# Mutating a nanobody against a CopY family transcriptional regulator

The starting design is a 118-residue nanobody (VHH) that lies across strands, loops and helices of its target, a CopY family transcriptional regulator from unclassified Candidatus Melainabacteria.

Target sequence: MNTKQGNLENIILNALWNLEENYHEEINVANIQFKINVNNKKWAYTTVKTVLDRLVEKKLVTRVKQGKKYCYRSKISRESAGETAIKNLLKRYYNDNFSEFLRAIEKVKDENLLVTTR

Starting nanobody: QVQLQESGGGLVQPGGSLRLSCAASGSTSSIYTMGWYRQVPGKERELVATINTHGRTLFADSARGRFTISRGNAKNTVYLQMNNLKPEDTAVYYCWSFSGSWSYEETWGQGTQVTVSS

Predicted complex (target, then binder):
Amino acid sequence: MNTKQGNLENIILNALWNLEENYHEEINVANIQFKINVNNKKWAYTTVKTVLDRLVEKKLVTRVKQGKKYCYRSKISRESAGETAIKNLLKRYYNDNFSEFLRAIEKVKDENLLVTTR
Amino acid sequence: QVQLQESGGGLVQPGGSLRLSCAASGSTSSIYTMGWYRQVPGKERELVATINTHGRTLFADSARGRFTISRGNAKNTVYLQMNNLKPEDTAVYYCWSFSGSWSYEETWGQGTQVTVSS
Repeated sequence: MNTKQGNLENIILNALWNLEENYHEEINVANIQFKINVNNKKWAYTTVKTVLDRLVEKKLVTRVKQGKKYCYRSKISRESAGETAIKNLLKRYYNDNFSEFLRAIEKVKDENLLVTTR
Repeated sequence: QVQLQESGGGLVQPGGSLRLSCAASGSTSSIYTMGWYRQVPGKERELVATINTHGRTLFADSARGRFTISRGNAKNTVYLQMNNLKPEDTAVYYCWSFSGSWSYEETWGQGTQVTVSS
């Protein structure tokens, strides 16, 4: 997976899940764009639409036309996406060795605690 | 490993109502999104409605305002209440589910015929 392209896909998916949890209206490209353009981020509408349409092609997001605009829903839960990411890390970097993976998690946890407790 | 069973189709007069049911069996704990598509002969399947485990829905324009979608308490059954039916609603209606598990699999029912005719 392209790391830069995968990052924006994840940002958009997280925005979609957040909107689904807290926003009761139909979710379109502009809603997602507004959600991710916080903290001085400036993603163009066409860029957000392109990545959303790629997520539809990957069957991770459903879209439907309502009037002149497409509306979107996630097909997968945040939990399932996270579990899949964990399994992929295990396979790619740890040869499915759970002990090695847990050791790496503890190392990352210790570094994070040092940053947050300082 | 998910199986879908539809019921509730049939013949109804214009202005009438039908309730479609779909029961999922097998590895259902990974199902996040369920819904309904429909197909008129010679056309591609089109989305009618979806619902996720949090109750968030998505409707095609043709269904919005006339149809409702709901999910049973165990979340393994989905219902489509179709009101004010029109001849253009005549189609084979397919139950659909998307597994958010490792494989990201779509599952389709065998379809149930809905015919709206005087």

Every structure and binding effect here is computed, not measured. Numbering is sequential along each chain and follows no antibody scheme.

The binder's Tyr32, Thr33, Trp96 and Phe98 gather around target Lys75, while its Glu106 forms salt bridges with that lysine and target Lys59. Elsewhere in CDR3, Tyr104 lies against target Leu60, Ile76 and Thr84, and Trp102 reaches target Lys87. In CDR2, Arg56 hydrogen-bonds to target His24 and the Glu20 backbone. The following CDR2 residues and nearby framework cover target Val64, Gln66 and Arg73.

## Round 1: Y32V+T57Y

As a variant of the starting design, Y32V+T57Y is predicted to be a weaker binder. Binder Tyr32 had rested on target Lys75, Ile76 and Ser77, and the backbone of binder Thr57 had bonded to target Arg73. Valine may be too short or tyrosine too bulky, but the variant cannot be placed reliably and the effects are inseparable. The start remains the running best.

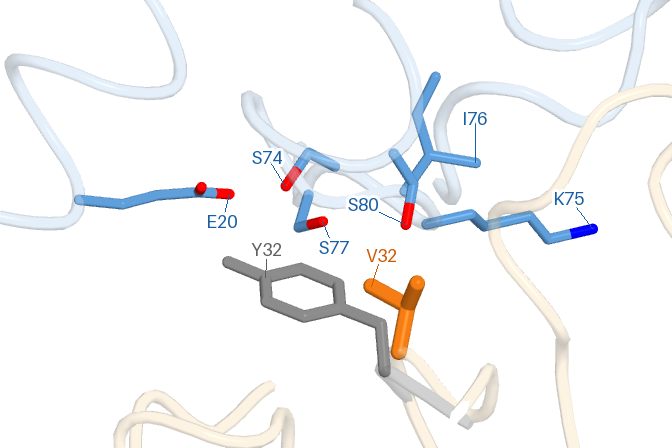
Y32V, overlaid on the earlier pose near target Lys75, Ile76 and Ser77, with the old side chain gray, the new one orange and target residues blue. Here and below, any dashes link polar atoms that lie close in one sampled model; some don't hold up in repeat predictions, and the text doesn't count them.

## Round 2: F98V

The F98V change hurts predicted binding and is dropped. Binder Phe98 spans target Lys59, Lys75 and Ile76, and with valine no dependable binding mode emerges. This design plausibly relies on the ring to cover the isoleucine and the lysines' hydrocarbon stems.

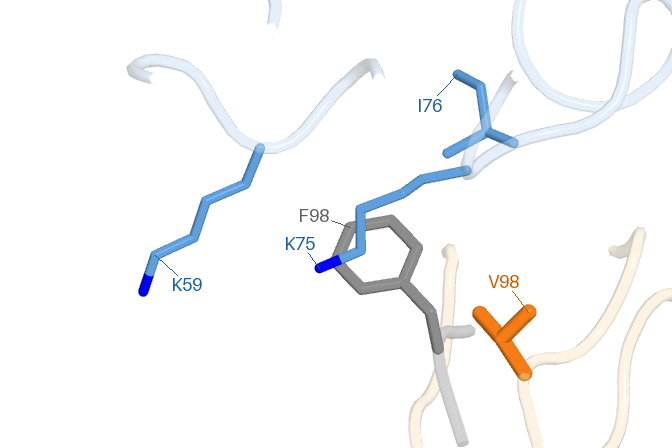
F98V beside target Lys59, Lys75 and Ile76.

## Round 3: E106Y

E106Y leaves the binder's modelled hold on the target looser and is not kept. Tyrosine lacks the charge that paired binder Glu106 with target Lys59 and Lys75. That is the likely cost, although the variant's placement is uncertain.

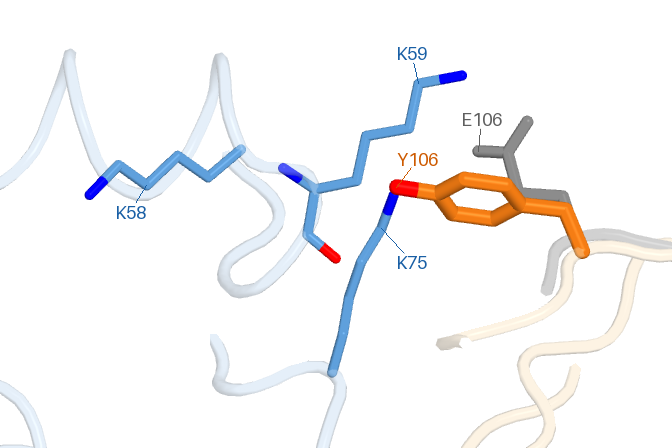
E106Y, overlaid on the earlier pose near target Lys58, Lys59 and Lys75.

## Round 4: E106D

The E106D variant's computed affinity rises above that of the running best. Binder Asp106 keeps the salt bridges to target Lys59 and Lys75, and another appears between binder Arg64 and target Glu26. The shorter acid may hold the same charge in place with less flexibility to lose. E106D is carried forward.

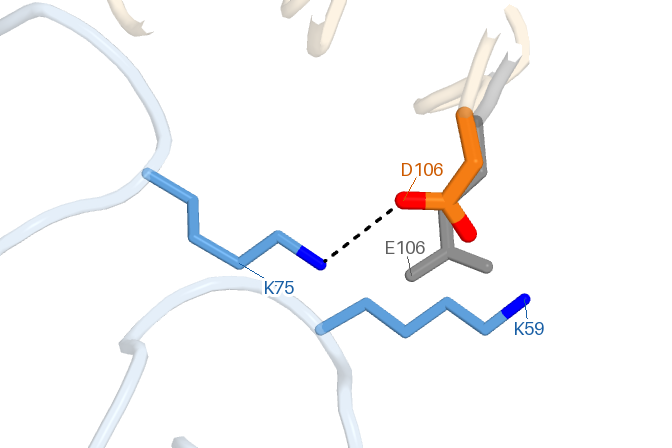
E106D with target Lys59 and Lys75.

## Round 5: R56H

Per the model, R56H probably does little to alter affinity. In the running best, binder Arg56 bonds to the backbones of target Glu20 and Tyr23 and leans on Glu20 and Arg73. Histidine retains all but the Tyr23 bond, suggesting that arginine's length and full charge are dispensable. The running best is unchanged.

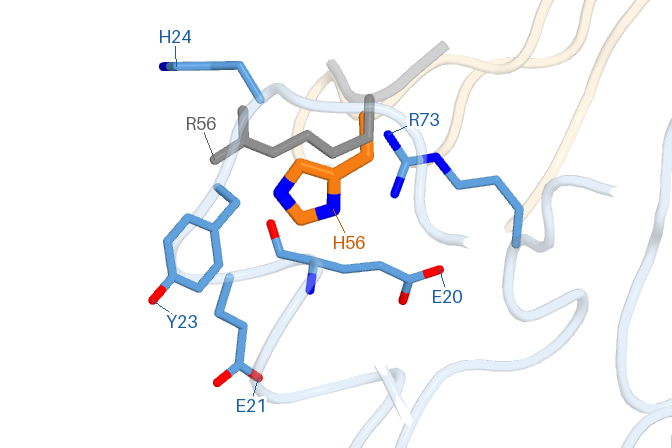
R56H among target Glu20, Tyr23 and Arg73.

## Round 6: F98V

As a variant of the running best, now carrying Asp106, F98V is a far weaker predicted binder. Removing the ring from target Lys59, Lys75 and Ile76 again leaves no trustworthy pose. The shorter acid apparently cannot make up for that packing, and the mutation is set aside.

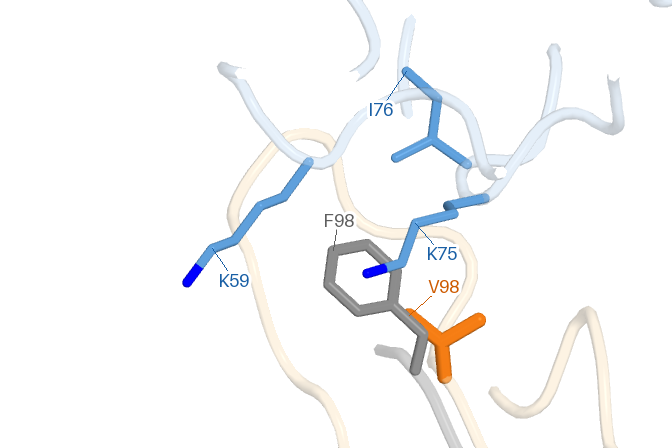
F98V near target Lys59, Lys75 and Ile76.

## Round 7: H54Y+F98V

The H54Y+F98V change badly hurts modelled binding. Binder His54 had no steady partner, whereas Phe98 covered target Lys59, Lys75 and Ile76. The new complex is too uncertain to read. F98V alone could account for the drop, so little is learned about H54Y, and the pair is discarded.

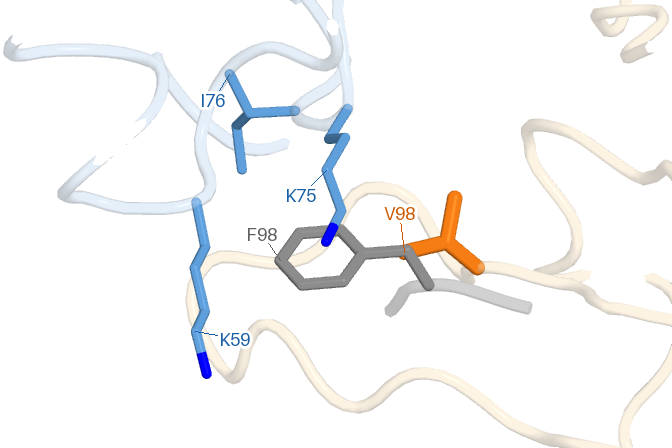
The F98V site, with target Lys59, Lys75 and Ile76.

## Round 8: T57E+W96T

T57E+W96T leaves the predicted hold looser than the running best's and is dropped. Binder Thr57 met target Arg73 through its backbone, so an acidic side chain need not gain a salt bridge there. Threonine also offers much less surface than binder Trp96 laid against target Lys75. Either mutation could be responsible, and no reliable structure settles it.

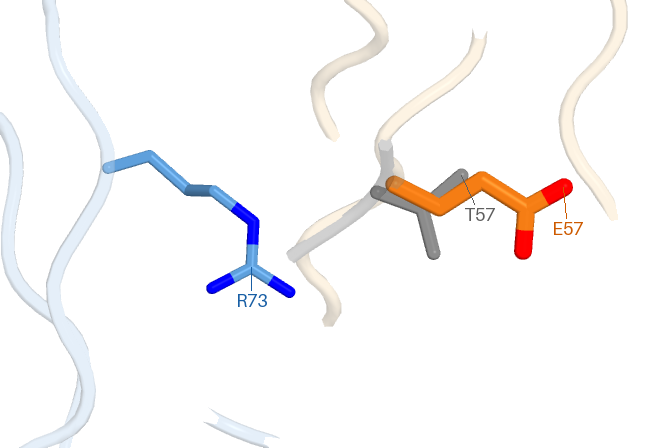
T57E next to target Arg73.

## Round 9: R56L+G100V

The R56L+G100V variant's predicted affinity climbs far above that of the running best. Binder Leu56 gives up arginine's hydrogen bonds to the target backbone but nestles against target Glu20, Tyr23, Glu25 and Arg73. Binder Val100 presses on target Ile76, which glycine only grazed.

The binder's Tyr32 and Asn52 also gain hydrogen bonds to target Glu20, while its Leu58 loses some packing and its Arg64 loses the bridge to target Glu26. A better nonpolar fit may explain the gain, though neither mutation can be credited alone. Both join E106D in the running best.

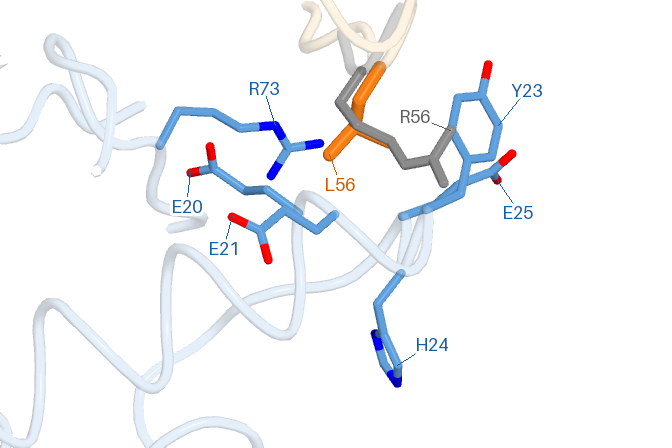
R56L among target Glu20, Tyr23, Glu25 and Arg73.

## Round 10: L56A+D106Q

Per the model, L56A+D106Q sharply lowers affinity. Alanine removes most of the binder side chain lying against target Tyr23 and Arg73, and glutamine neutralizes binder Asp106, now paired only with target Lys75. Both losses could matter, but no credible pose is available to check. Neither mutation is kept.

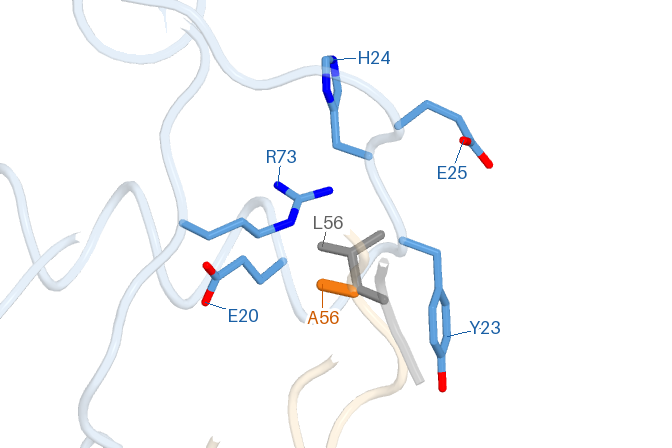
L56A with target Glu20, Tyr23, Glu25 and Arg73.

## Round 11: L56N

As a variant of the running best, L56N is expected to bind more weakly. Binder Asn56 bonds to the target's Glu20 backbone but no longer lies against its Tyr23 or Glu25. Hydrogen bonds from binder Asn52 to target Glu20 and binder Tyr104 to target Thr84 also vanish. Leucine and asparagine are similar in size, so nonpolar coverage seems worth more here than the added bond. Leucine stays.

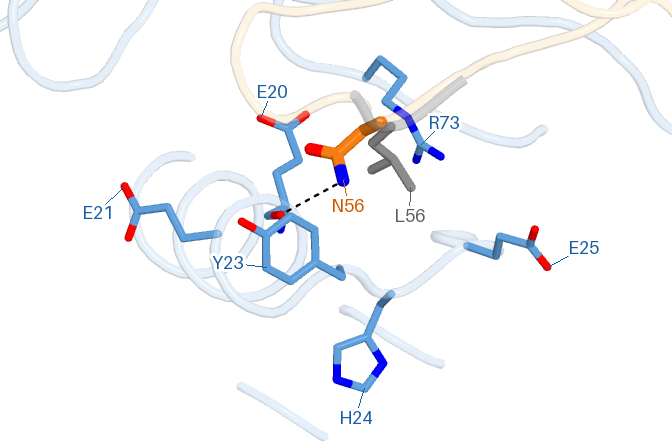
L56N near target Glu20, Tyr23, Glu25 and Arg73.

## Round 12: L56D+Y104F

The L56D+Y104F change severely hurts computed binding and is dropped. Aspartate would put a negative charge near target Glu20 and Glu25, while phenylalanine removes the hydroxyl of binder Tyr104, which had bonded to target Thr84. Repulsion is a reasonable guess, but the mutations come together and the geometry is unresolved.

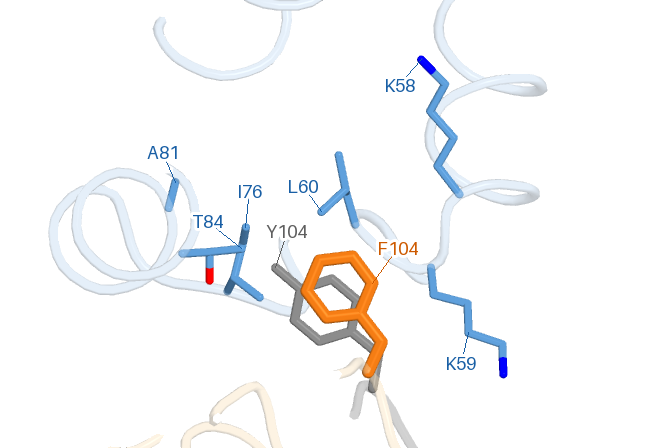
Y104F beside target Leu60, Ile76 and Thr84.

## Round 13: F98V+W102Y

F98V+W102Y leaves the modelled hold tighter than the running best's. Binder Val98 keeps only target Lys75, giving up Lys59 and Ile76. Binder Trp102 had no lasting contact by this stage, whereas Tyr102 lies along target Lys87 and Lys91 and bonds through its backbone to target Asn88. The backbone of binder Ser101 gains a bond to target Thr84 as binder Tyr104 loses its own.

F98V was harmful earlier, so its effect appears to depend on context. The new grip on the helix may compensate, as may the binder's previously added Leu56 and Val100. Both mutations are carried forward.

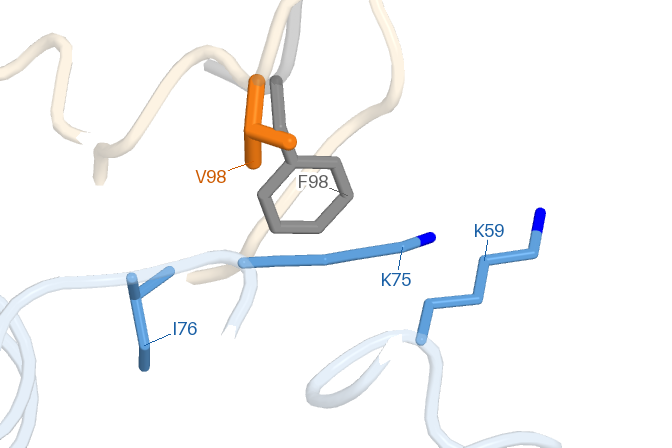
F98V alongside target Lys59, Lys75 and Ile76.

## Round 14: W96Y+Y102K

The W96Y+Y102K variant's predicted affinity sinks far below that of the running best. Binder Tyr96 merely brushes target Thr62 and Lys75, where tryptophan had rested against the lysine. Binder Lys102 makes no stable contact, perhaps repelled by target Lys87 and Lys91, and binder Ser101 loses its bond to target Thr84. Both sites lose packing, so the blame cannot be divided. The pair is dropped.

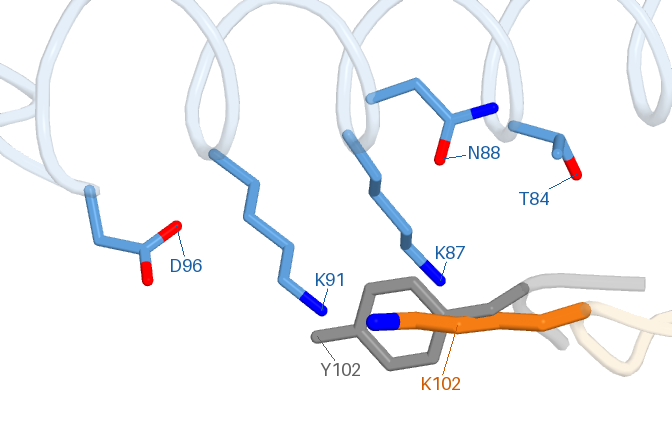
Y102K near target Lys87, Asn88 and Lys91.

## Round 15: Y32R

Per the model, Y32R greatly lowers affinity. Binder Tyr32 had bonded to target Glu20 while covering Ser74, Ile76 and Ser77. Arginine turns instead to target Ser80 and forms a salt bridge with Glu83, and bonds from binder Tyr37 to target Thr62 and binder Asn52 to target Glu20 disappear. The new charge pair seems a poor exchange for the fit of tyrosine, which is retained.

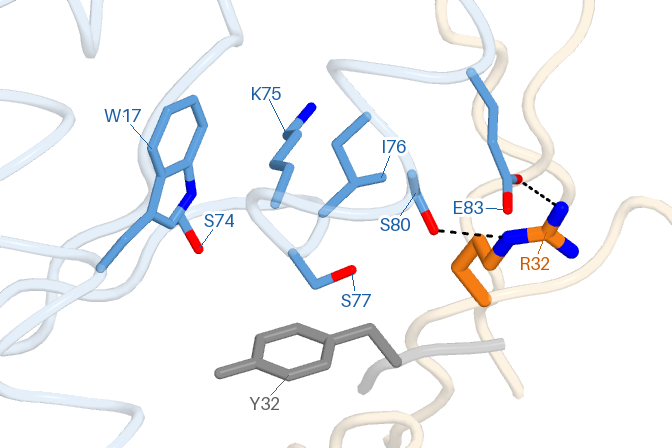
Y32R with target Ser74, Ile76, Ser77, Ser80 and Glu83.

## Round 16: Y32L+F59V

As a variant of the running best, Y32L+F59V is a much weaker predicted binder. Binder Leu32 touches target Ile76 and Ser80 but cannot replace tyrosine's bond to Glu20. Binder Val59 preserves the backbone bond to target Gln66. This points toward position 32 without isolating it, and the binder's His54 and Leu56 also lose some packing. Neither mutation is kept.

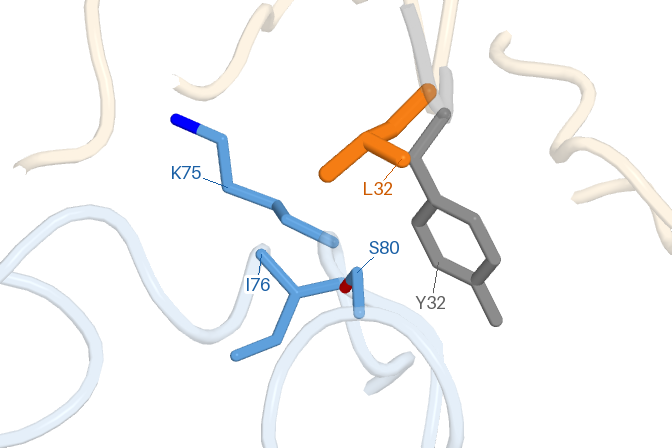
Y32L near target Lys75, Ile76 and Ser80, with the old binder overlaid on the new pose.

## Round 17: D106P

The D106P change strongly hurts predicted binding. The binder's salt bridge to target Lys75 is gone, and proline finds no steady partner. Lost charge would fit the other uncharged replacements here, though proline may also distort CDR3. Aspartate stays.

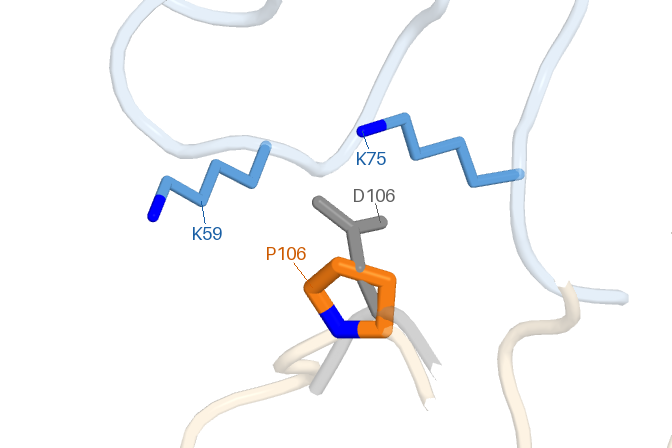
D106P beside target Lys59 and Lys75.

## Round 18: Y32K+Y104F

Y32K+Y104F leaves the computed hold far looser and is discarded. Binder Phe104 keeps tyrosine's contacts with target Leu60, Ile76 and Thr84 and adds Ala81. Binder Lys32 touches target Ile76 and Ser80 but loses Glu20, Ser74 and Ser77. Position 32 is the likelier cause, although Y104F is untested alone.

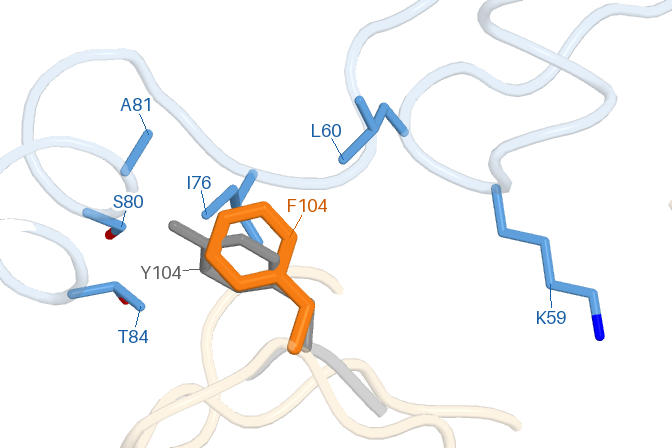
Y104F among target Leu60, Ile76, Ala81 and Thr84.

## Round 19: L56I+L58I

The L56I+L58I variant's modelled affinity falls far below that of the running best. Binder Ile56 keeps target Tyr23 and Arg73 but loses Glu20 and Glu25, while binder Ile58 adds target Cys71 to Val64 and Arg73. The binder's Tyr37 and Asn52 lose their hydrogen bonds. Branching closer to the backbone may spoil the fit at either site, and both leucines stay.

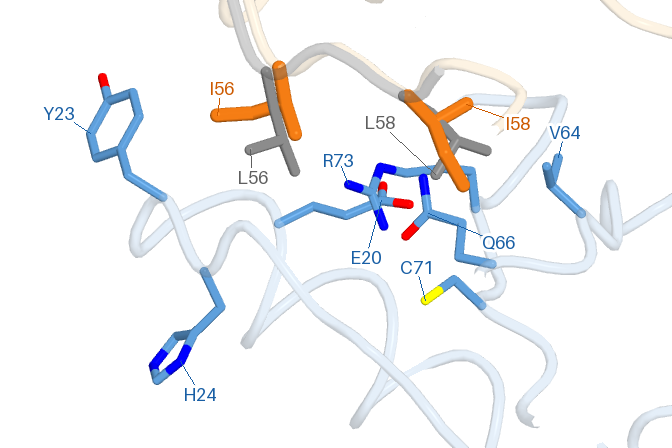
L56I and L58I with target Glu20, Tyr23, Val64, Cys71 and Arg73.

## The overall best design

The best design comes from round 13 and carries R56L+F98V+G100V+W102Y+E106D. It is predicted to bind far better than the start, and its interface is modelled with confidence.

Final nanobody: QVQLQESGGGLVQPGGSLRLSCAASGSTSSIYTMGWYRQVPGKERELVATINTHGLTLFADSARGRFTISRGNAKNTVYLQMNNLKPEDTAVYYCWSVSVSYSYEDTWGQGTQVTVSS

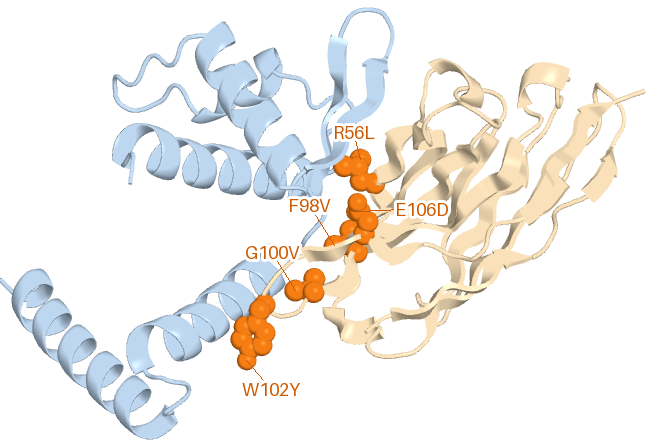
The whole final complex, with the target pale blue, the binder pale orange and side chains that differ from the start as orange spheres.

## What this target wants from a binder

Around target Lys75 and Ile76, the predictions favor ring packing backed by a negative charge. Binder position 106 does best with aspartate, ahead of glutamate, and every variant without an acid there fares worse. Binder position 32 favors tyrosine, which covers the target's Ser74 to Ser77 stretch while bonding to Glu20. The binder's Trp96 and Tyr104 also line this region, though their replacements were only tried in pairs.

Against target Tyr23 and Arg73, the predictions favor leucine at binder position 56, apparently for both its shape and its nonpolar surface. Along the target helix from Ser80 to Lys91, they favor designs with a small hydrophobic valine at binder position 100 and tyrosine at 102, neither tested alone. Valine at binder position 98 succeeds only in the design carrying all of these, and earlier designs do better with phenylalanine. On the target's strands, binder Leu47 and Leu58 supply packing, while binder positions 57 and 59 bond through their backbones.

The predictions argue against neutralizing binder position 106, replacing Tyr32, or trading Leu56's packing for a small polar side chain. With less certainty, they also disfavor an acid facing target Glu20 and Glu25, a lysine facing target Lys87 and Lys91, and treating isoleucine as interchangeable with leucine in CDR2.